# Side-chain changes in a nanobody designed against a bacterial 5'-nucleotidase

## The starting design and its interface

The starting design was a 125-residue nanobody (VHH) that set its CDR2 and CDR3 loops against helices and adjoining loops of a bacterial 5'-nucleotidase. The target sequence may represent a single domain of the enzyme. All structures and binding effects described here came from computation, not experiment.

Target sequence: MQPDLKDYLVVGISSRALFDLEKENKIYEEKGLQEYCRYQIEHENEILKPGAGFQLVKALLRINSLVSSGRKIEVIIMSRNSADTSLRIFNSIEHYGLDITL

Starting nanobody: QVQLVESGGGSVQAGGSLRLSCAASGQTSNIAVMGWFRQAPGKEREGVAALNTKLGIAYYADSVKGRFTVSLDNAKNTVYLQMNSLKPEDTALYYCAAQERGYRDPLDPSNYKYWGQGTQVTVSA

Here is the predicted structure of the unmutated complex.
Amino acid sequence: MQPDLKDYLVVGISSRALFDLEKENKIYEEKGLQEYCRYQIEHENEILKPGAGFQLVKALLRINSLVSSGRKIEVIIMSRNSADTSLRIFNSIEHYGLDITL
Amino acid sequence: QVQLVESGGGSVQAGGSLRLSCAASGQTSNIAVMGWFRQAPGKEREGVAALNTKLGIAYYADSVKGRFTVSLDNAKNTVYLQMNSLKPEDTALYYCAAQERGYRDPLDPSNYKYWGQGTQVTVSA
């Protein structure tokens, strides 16, 4: 029996894995959430560099481009607090054209 | 604001080739995805090919895979559609489109904000 089932895989990734937030995380650790949020707001138009998980996400999205019957992989941002969903992170996702569900 | 200008359309016999160009101007650094769409008379606009310009990922409709190639010249802010082995059913008005943000469906015209005015491609039998 050839599979005619609609199959998909949901992959969750944190913003800290998707992008390089090493400097920003250090601000959070040393100065707390309020200063982290202020920093991210002040730098909201500065695009973040790829993080350790960026190449994995790129590879997953490339797989979707190769299938003929629609999306096979849905990538989502896993976030529990506002620090992971700042406007800067959203702007960086949009800059790279990442097809990621927020 | 992004402006898109298509060129390269024309008439060709079946089996021939054409290369369409889409020159982008304005705030082009924010463009993440560019796509080619076509509309034949009396039909809905359909996706042909698209390119995520940041990631280098190309998408093609099944009807054009292996015949059409989308590419980008970053220096000229220009996306090309190389159309080979053209068939009469490829006859349509071809549009370039662009979006600043990521898309779930790059061949879905409803996801695109900026549009060119189109260039006619006619393929005779």

Residues are numbered sequentially along each chain, without an antibody numbering scheme. In the binder's CDR2, N52 hydrogen-bonded to the backbone of target Y96 and G97, and K54 lay against target H95 and Y96. Binder L55 rested on target F54 and K58, I57 on target L61 and R62, and Y59 on target S65. In CDR3, R101 leaned on target E94, while R104 reached a polar patch formed by target R71, E74, D99 and T101.

Each mutant was made from the running best, initially the starting design, and compared with it. All changes were in the binder.

## CDR3 and the flank of CDR2

R104→L replaced an arginine that formed a salt bridge with target E74, hydrogen-bonded to target T101 and lay against target D99 and R71. It also made a backbone hydrogen bond to R71, although the two positive charges sat close together. The mutant was predicted to bind more weakly, and it could not be placed reliably on the target. Leucine removed the charge repulsion, but losing the side chain's polar interactions probably cost more.

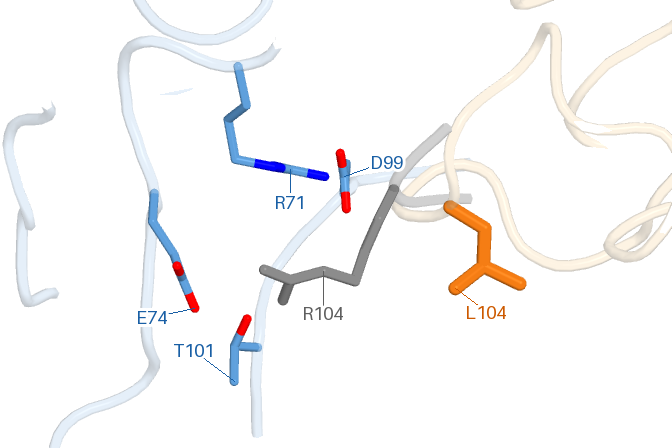
R104→L overlaid on the earlier design's pose near target R71, E74, D99 and T101, with the old side chain in gray, the new one in orange and target residues in blue. Only one of the repeated predictions is pictured each time, with dashes for its possible hydrogen bonds; the text goes by what most predictions agree on, which may be fewer bonds.

Y59→L exchanged the tyrosine resting on target S65 for a smaller, branched side chain. Predicted affinity was lower. The mutant's position on the target was uncertain, but leucine may have covered this surface less well than a flat aromatic ring.

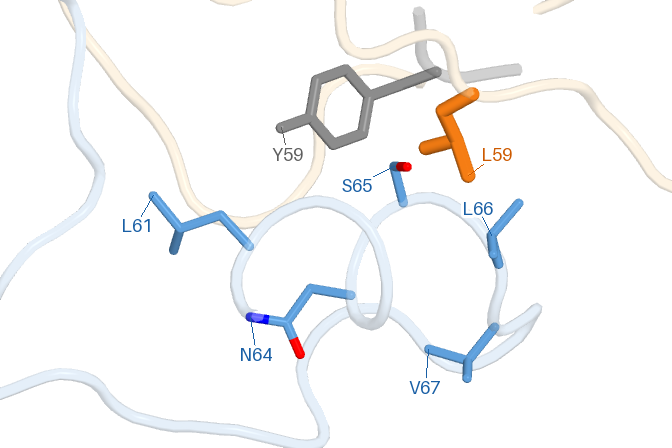
Y59→L with target L61, N64, S65, L66 and V67.

R101→E reversed the charge of the residue lying against target E94. This mutant was a poorer predicted binder, and the starting design remained the running best. No dependable binding geometry emerged, although repulsion between the new glutamate and target E94 was a plausible cause.

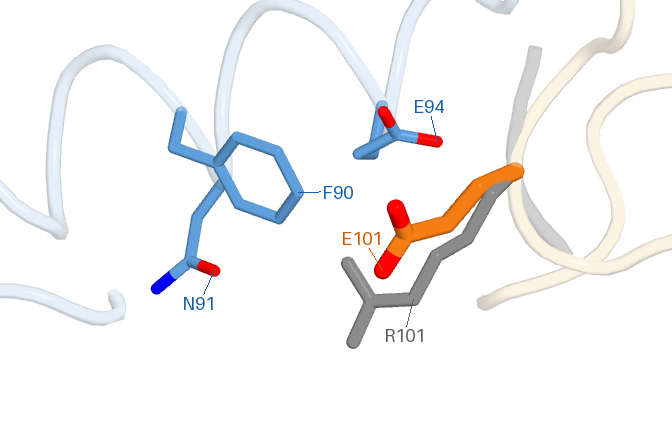
R101→E overlaid on the earlier design's pose, with target F90, N91 and E94.

E100→R/R101→P altered both that arginine and the preceding glutamate, which only grazed target E94. The pair was predicted to boost binding and became the running best. Binder R100 had no persistent target contact, P101 lay against target E94, and binder R104 gained a salt bridge with target D99. Proline may have restrained CDR3 in a useful shape, and removing a negative charge near target E94 may have helped, but this mutant could not separate the two effects.

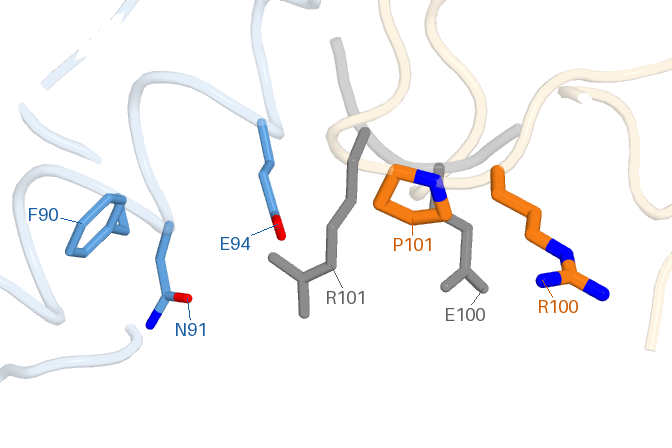
E100→R/R101→P with target F90, N91 and E94.

Y103→F removed the hydroxyl from a CDR3 tyrosine that had no consistent contact with the target. The mutant was predicted to bind more tightly, so F103 was carried forward with R100 and P101. The phenylalanine also lacked a persistent partner, and the contacts therefore did not explain the gain.

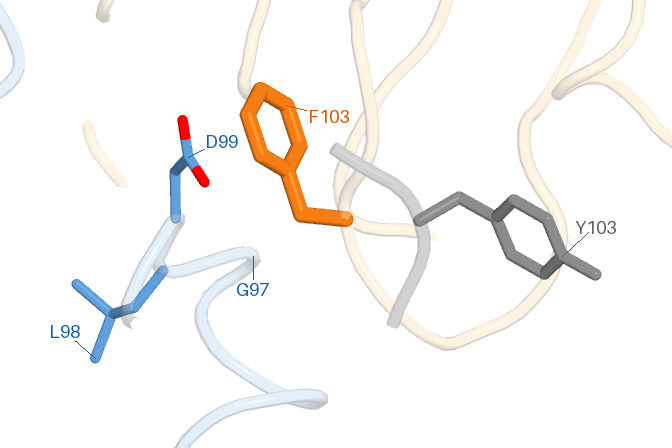
Y103→F with target G97, L98 and D99.

G102→N/F103→H added a side chain to a glycine that just brushed target E94, and put a more polar ring in place of the phenylalanine, which had no regular contact. Predicted affinity was far lower, and the complex had no well-defined arrangement. The loop may have needed glycine's small size and backbone freedom, a nonpolar ring at 103, or both.

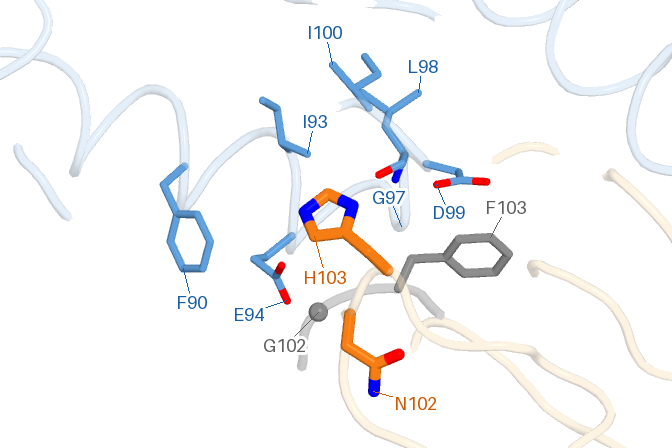
G102→N/F103→H with target F90, I93, E94, G97, L98, D99 and I100.

## The CDR2 loop

A58→P replaced an alanine whose backbone hydrogen-bonded to target S65. The change was computed to be unfavorable. Proline retained that bond, so the contacts offered no direct explanation. Its ring restricts backbone angles and removes the amide hydrogen, which may have suited this part of the nanobody poorly.

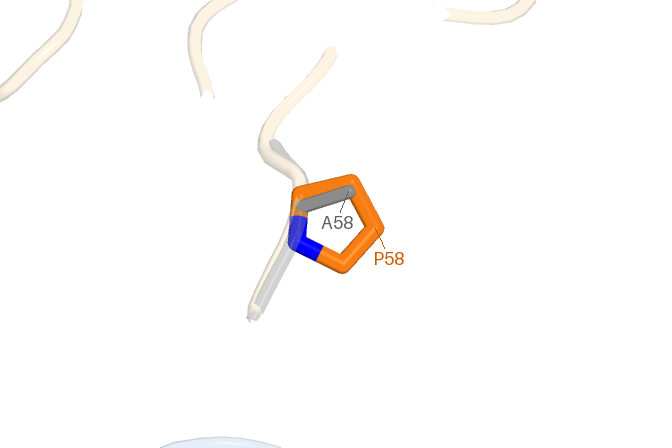
A58→P, with no target residue near enough to be drawn.

N52→I/K54→T placed β-branched residues at two sites: the asparagine bonded to the backbone of target Y96 and G97, and the lysine lying along target H95 and Y96. The mutant was predicted to bind much more weakly, and its contacts could not be assigned with confidence. An isoleucine side chain cannot form hydrogen bonds, and threonine lacks lysine's reach, so either change could have contributed.

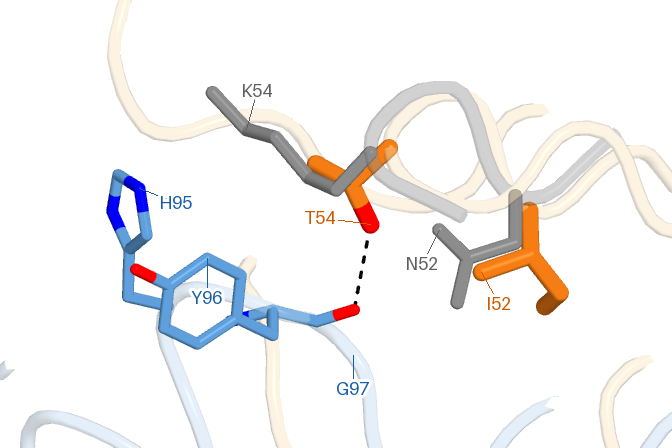
N52→I/K54→T with target H95, Y96 and G97.

K54→V changed the lysine alone, setting a short hydrophobic residue where the long chain had met target H95 and Y96. The result was a much poorer predicted binder. Valine still touched Y96 but no longer reached H95. Elsewhere, binder L55 gained contact with target Y96, and binder K65 hydrogen-bonded to the backbone of target L66. These additions did not compensate, suggesting that lysine's length, and perhaps its charge, mattered at the end of this target helix.

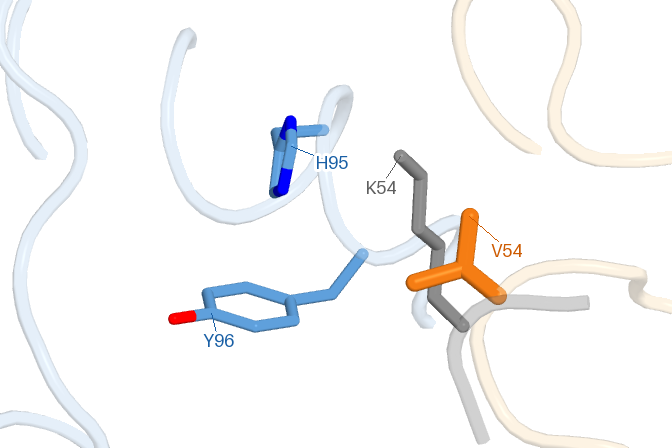
K54→V with target H95 and Y96.

## CDR3 and position 57 of CDR2

P101→R restored the original arginine in place of the proline resting on target E94, while keeping R100 and F103. The reversion was predicted to diminish binding. Arginine made only glancing contact with E94, and although binder R104 gained contact with target R71, binder N52 lost its hydrogen bond to the backbone of target Y96. This comparison isolated a contribution from proline, which may have shaped CDR3 in a way that also helped seat CDR2.

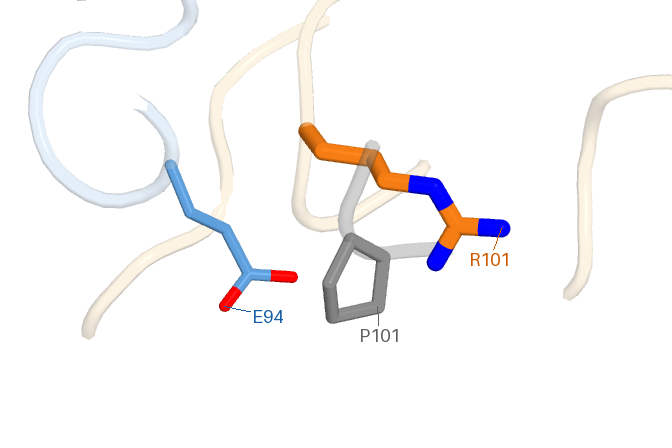
P101→R beside target E94, with the earlier binder overlaid on the new pose.

I57→N/F103→E made two hydrophobic positions polar. The isoleucine had lain against target L61 and R62, whereas the phenylalanine had no lasting partner. The pair was computed to be strongly unfavorable, and no reliable placement was found. Asparagine probably matched the nonpolar surface at target L61 poorly, and glutamate may have been repelled by target D99, but their separate costs were unknown.

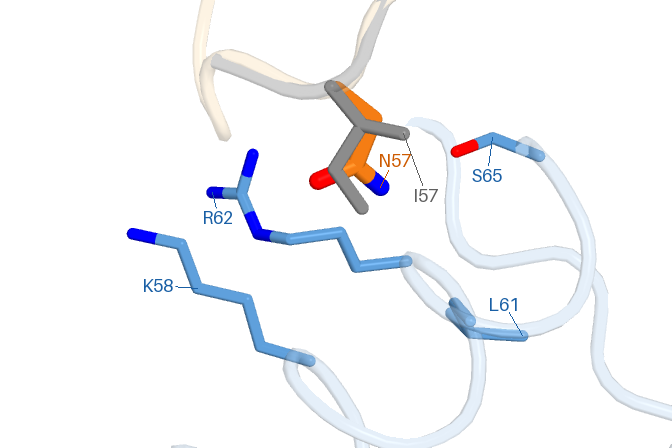
I57→N overlaid on the earlier design's pose, with target K58, L61, R62 and S65.

I57→V/G102→R trimmed a carbon from the side chain on target L61 and R62, and put arginine in place of the glycine skimming target E94. Predicted affinity fell sharply, and the binding orientation was uncertain. Although arginine could in principle pair with E94, a side chain at 102 might have crowded the loop, consistent with the earlier mutant containing N102. Looser packing by valine could not be excluded.

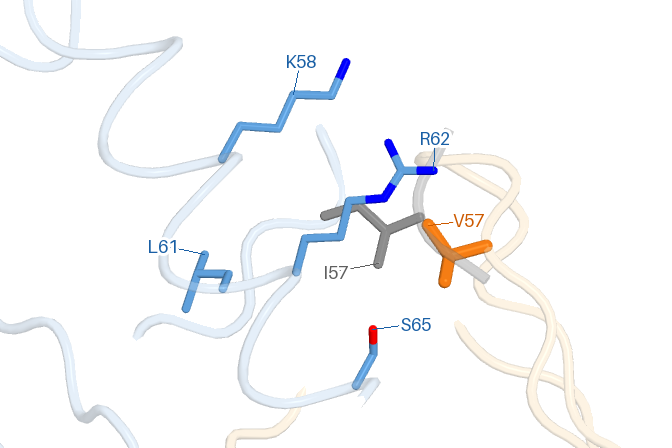
I57→V with target K58, L61, R62 and S65.

L107→F enlarged a CDR3 residue that had no sustained contact with the target. Predicted affinity was higher, and F107 joined R100, P101 and F103 in the running best. The new ring had no regular target partner either, but binder G102 gained a backbone-to-backbone hydrogen bond with target E94. The effect was probably indirect, with packing inside the nanobody adjusting how CDR3 met the target.

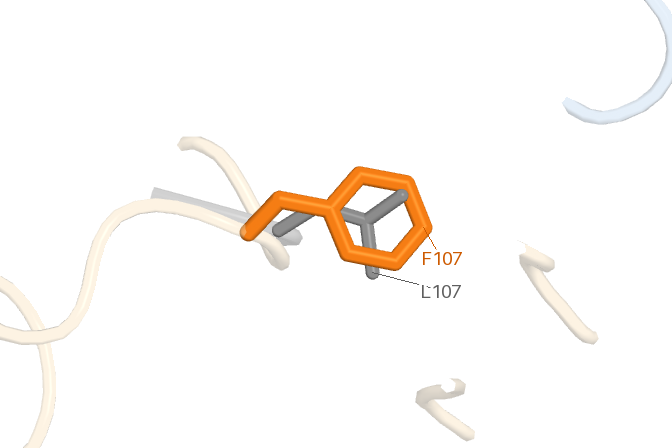
L107→F, with no target residue close enough to be shown.

## The surface around target G97

N52→Y introduced a large aromatic residue where asparagine had hydrogen-bonded to the backbone of target Y96 and G97. The mutant was predicted to bind far more weakly and yielded no trustworthy model of the complex. Tyrosine can form hydrogen bonds, but its hydroxyl lies much farther from the main chain, and the ring probably could not fit where the small amide had.

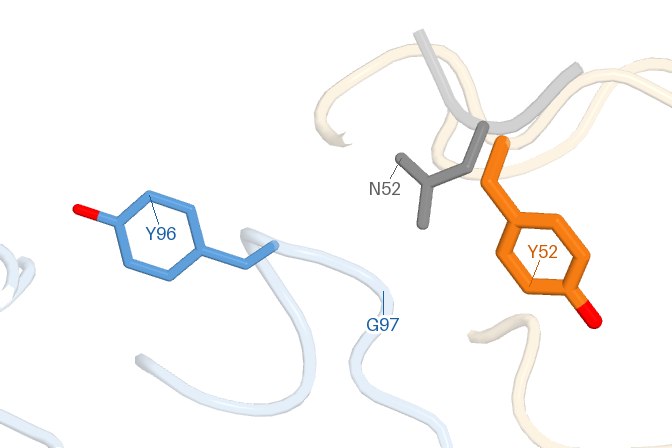
N52→Y with target Y96 and G97.

F103→L replaced a ring that, in the running best, now lay against target G97 and D99. The change was predicted to diminish binding greatly. Leucine touched a broader stretch of the target, comprising I93, G97, L98, D99 and I100, but the backbone hydrogen bond between binder G102 and target E94 was lost. Accommodating leucine may have pulled the neighboring backbone out of position, a cost that the wider contact did not repay.

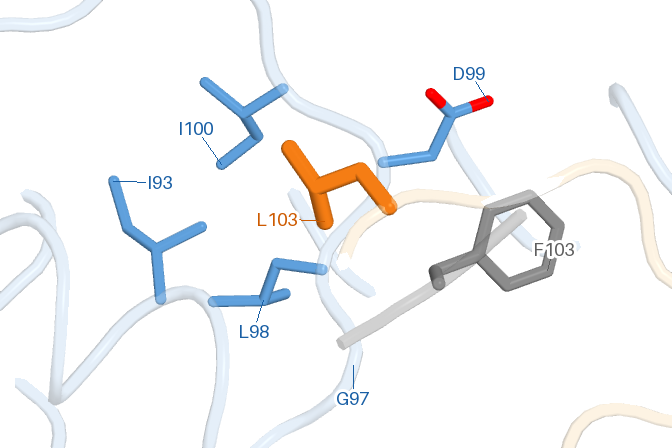
F103→L with target I93, G97, L98, D99 and I100.

N52→W/F103→Y substituted tryptophan for the asparagine bonded to target Y96 and G97, and returned the hydroxyl to the ring on target G97 and D99. This mutant was a far poorer predicted binder, with no clearly defined position on the target. Both changes were plausible causes, since a bulky ring at 52 had been very costly on its own, and phenylalanine had outperformed tyrosine at 103 in an earlier background.

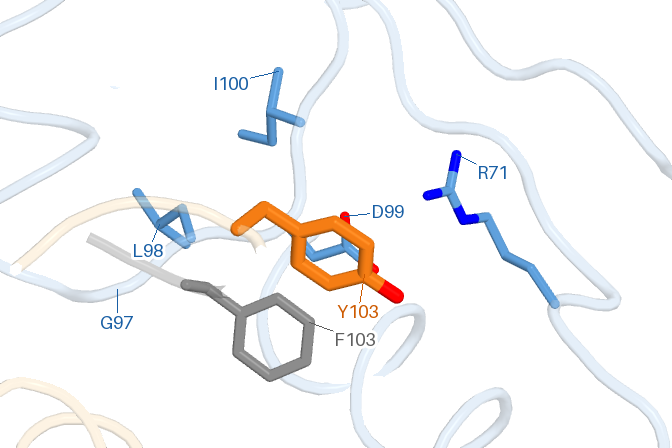
F103→Y overlaid on the earlier design's pose, with target R71, G97, L98, D99 and I100.

## The final complex

The best design overall was E100→R/R101→P/Y103→F/L107→F. It was predicted to bind much more tightly than the starting design, and its interface was modelled with moderate confidence.

Final nanobody: QVQLVESGGGSVQAGGSLRLSCAASGQTSNIAVMGWFRQAPGKEREGVAALNTKLGIAYYADSVKGRFTVSLDNAKNTVYLQMNSLKPEDTALYYCAAQRPGFRDPFDPSNYKYWGQGTQVTVSA

All of the retained changes lay in CDR3, yet the unchanged CDR2 supplied most of the interface. Binder N52, K54, I57 and Y59 kept their original partners, and L55 rested on target F54 and L98. The backbones of binder L55, G56 and A58 hydrogen-bonded to target K58, R62 and S65, respectively. CDR3 engaged the target through G102 and F103, while P101 and R104 were no longer among the consistent contacts.

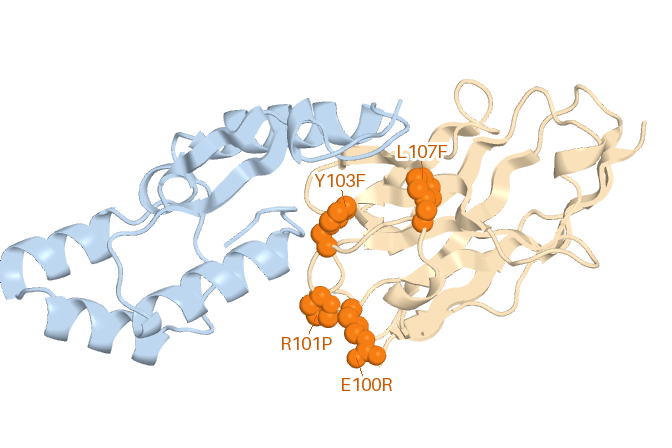
The whole final complex, with the target in pale blue, the binder in pale orange and side chains that differ from the starting design as orange spheres.

## What this target wants from a binder

In CDR2, the predictions favored a compact amide at 52 for the backbone of target Y96 and G97, a long lysine at 54 spanning target H95 and Y96, and tyrosine over leucine at 59. Isoleucine appeared to suit position 57, against target L61 and R62, although it was changed only in double mutants.

In CDR3, they favored proline at 101 and phenylalanine at 103 and 107, a combination that probably presented the G102 backbone to target E94. Support for glycine itself came only from double mutants, and the value of R100 was never isolated. Arginine was preferred to leucine at 104, at least in the starting design.

The predictions argued against aromatic bulk at 52, a short branched residue at 54, proline at 58, glutamate at 101 and leucine at 103. Overall, they favored keeping CDR2 intact and adjusting CDR3 while preserving the hydrogen bonds to the target backbone at E94, Y96 and G97.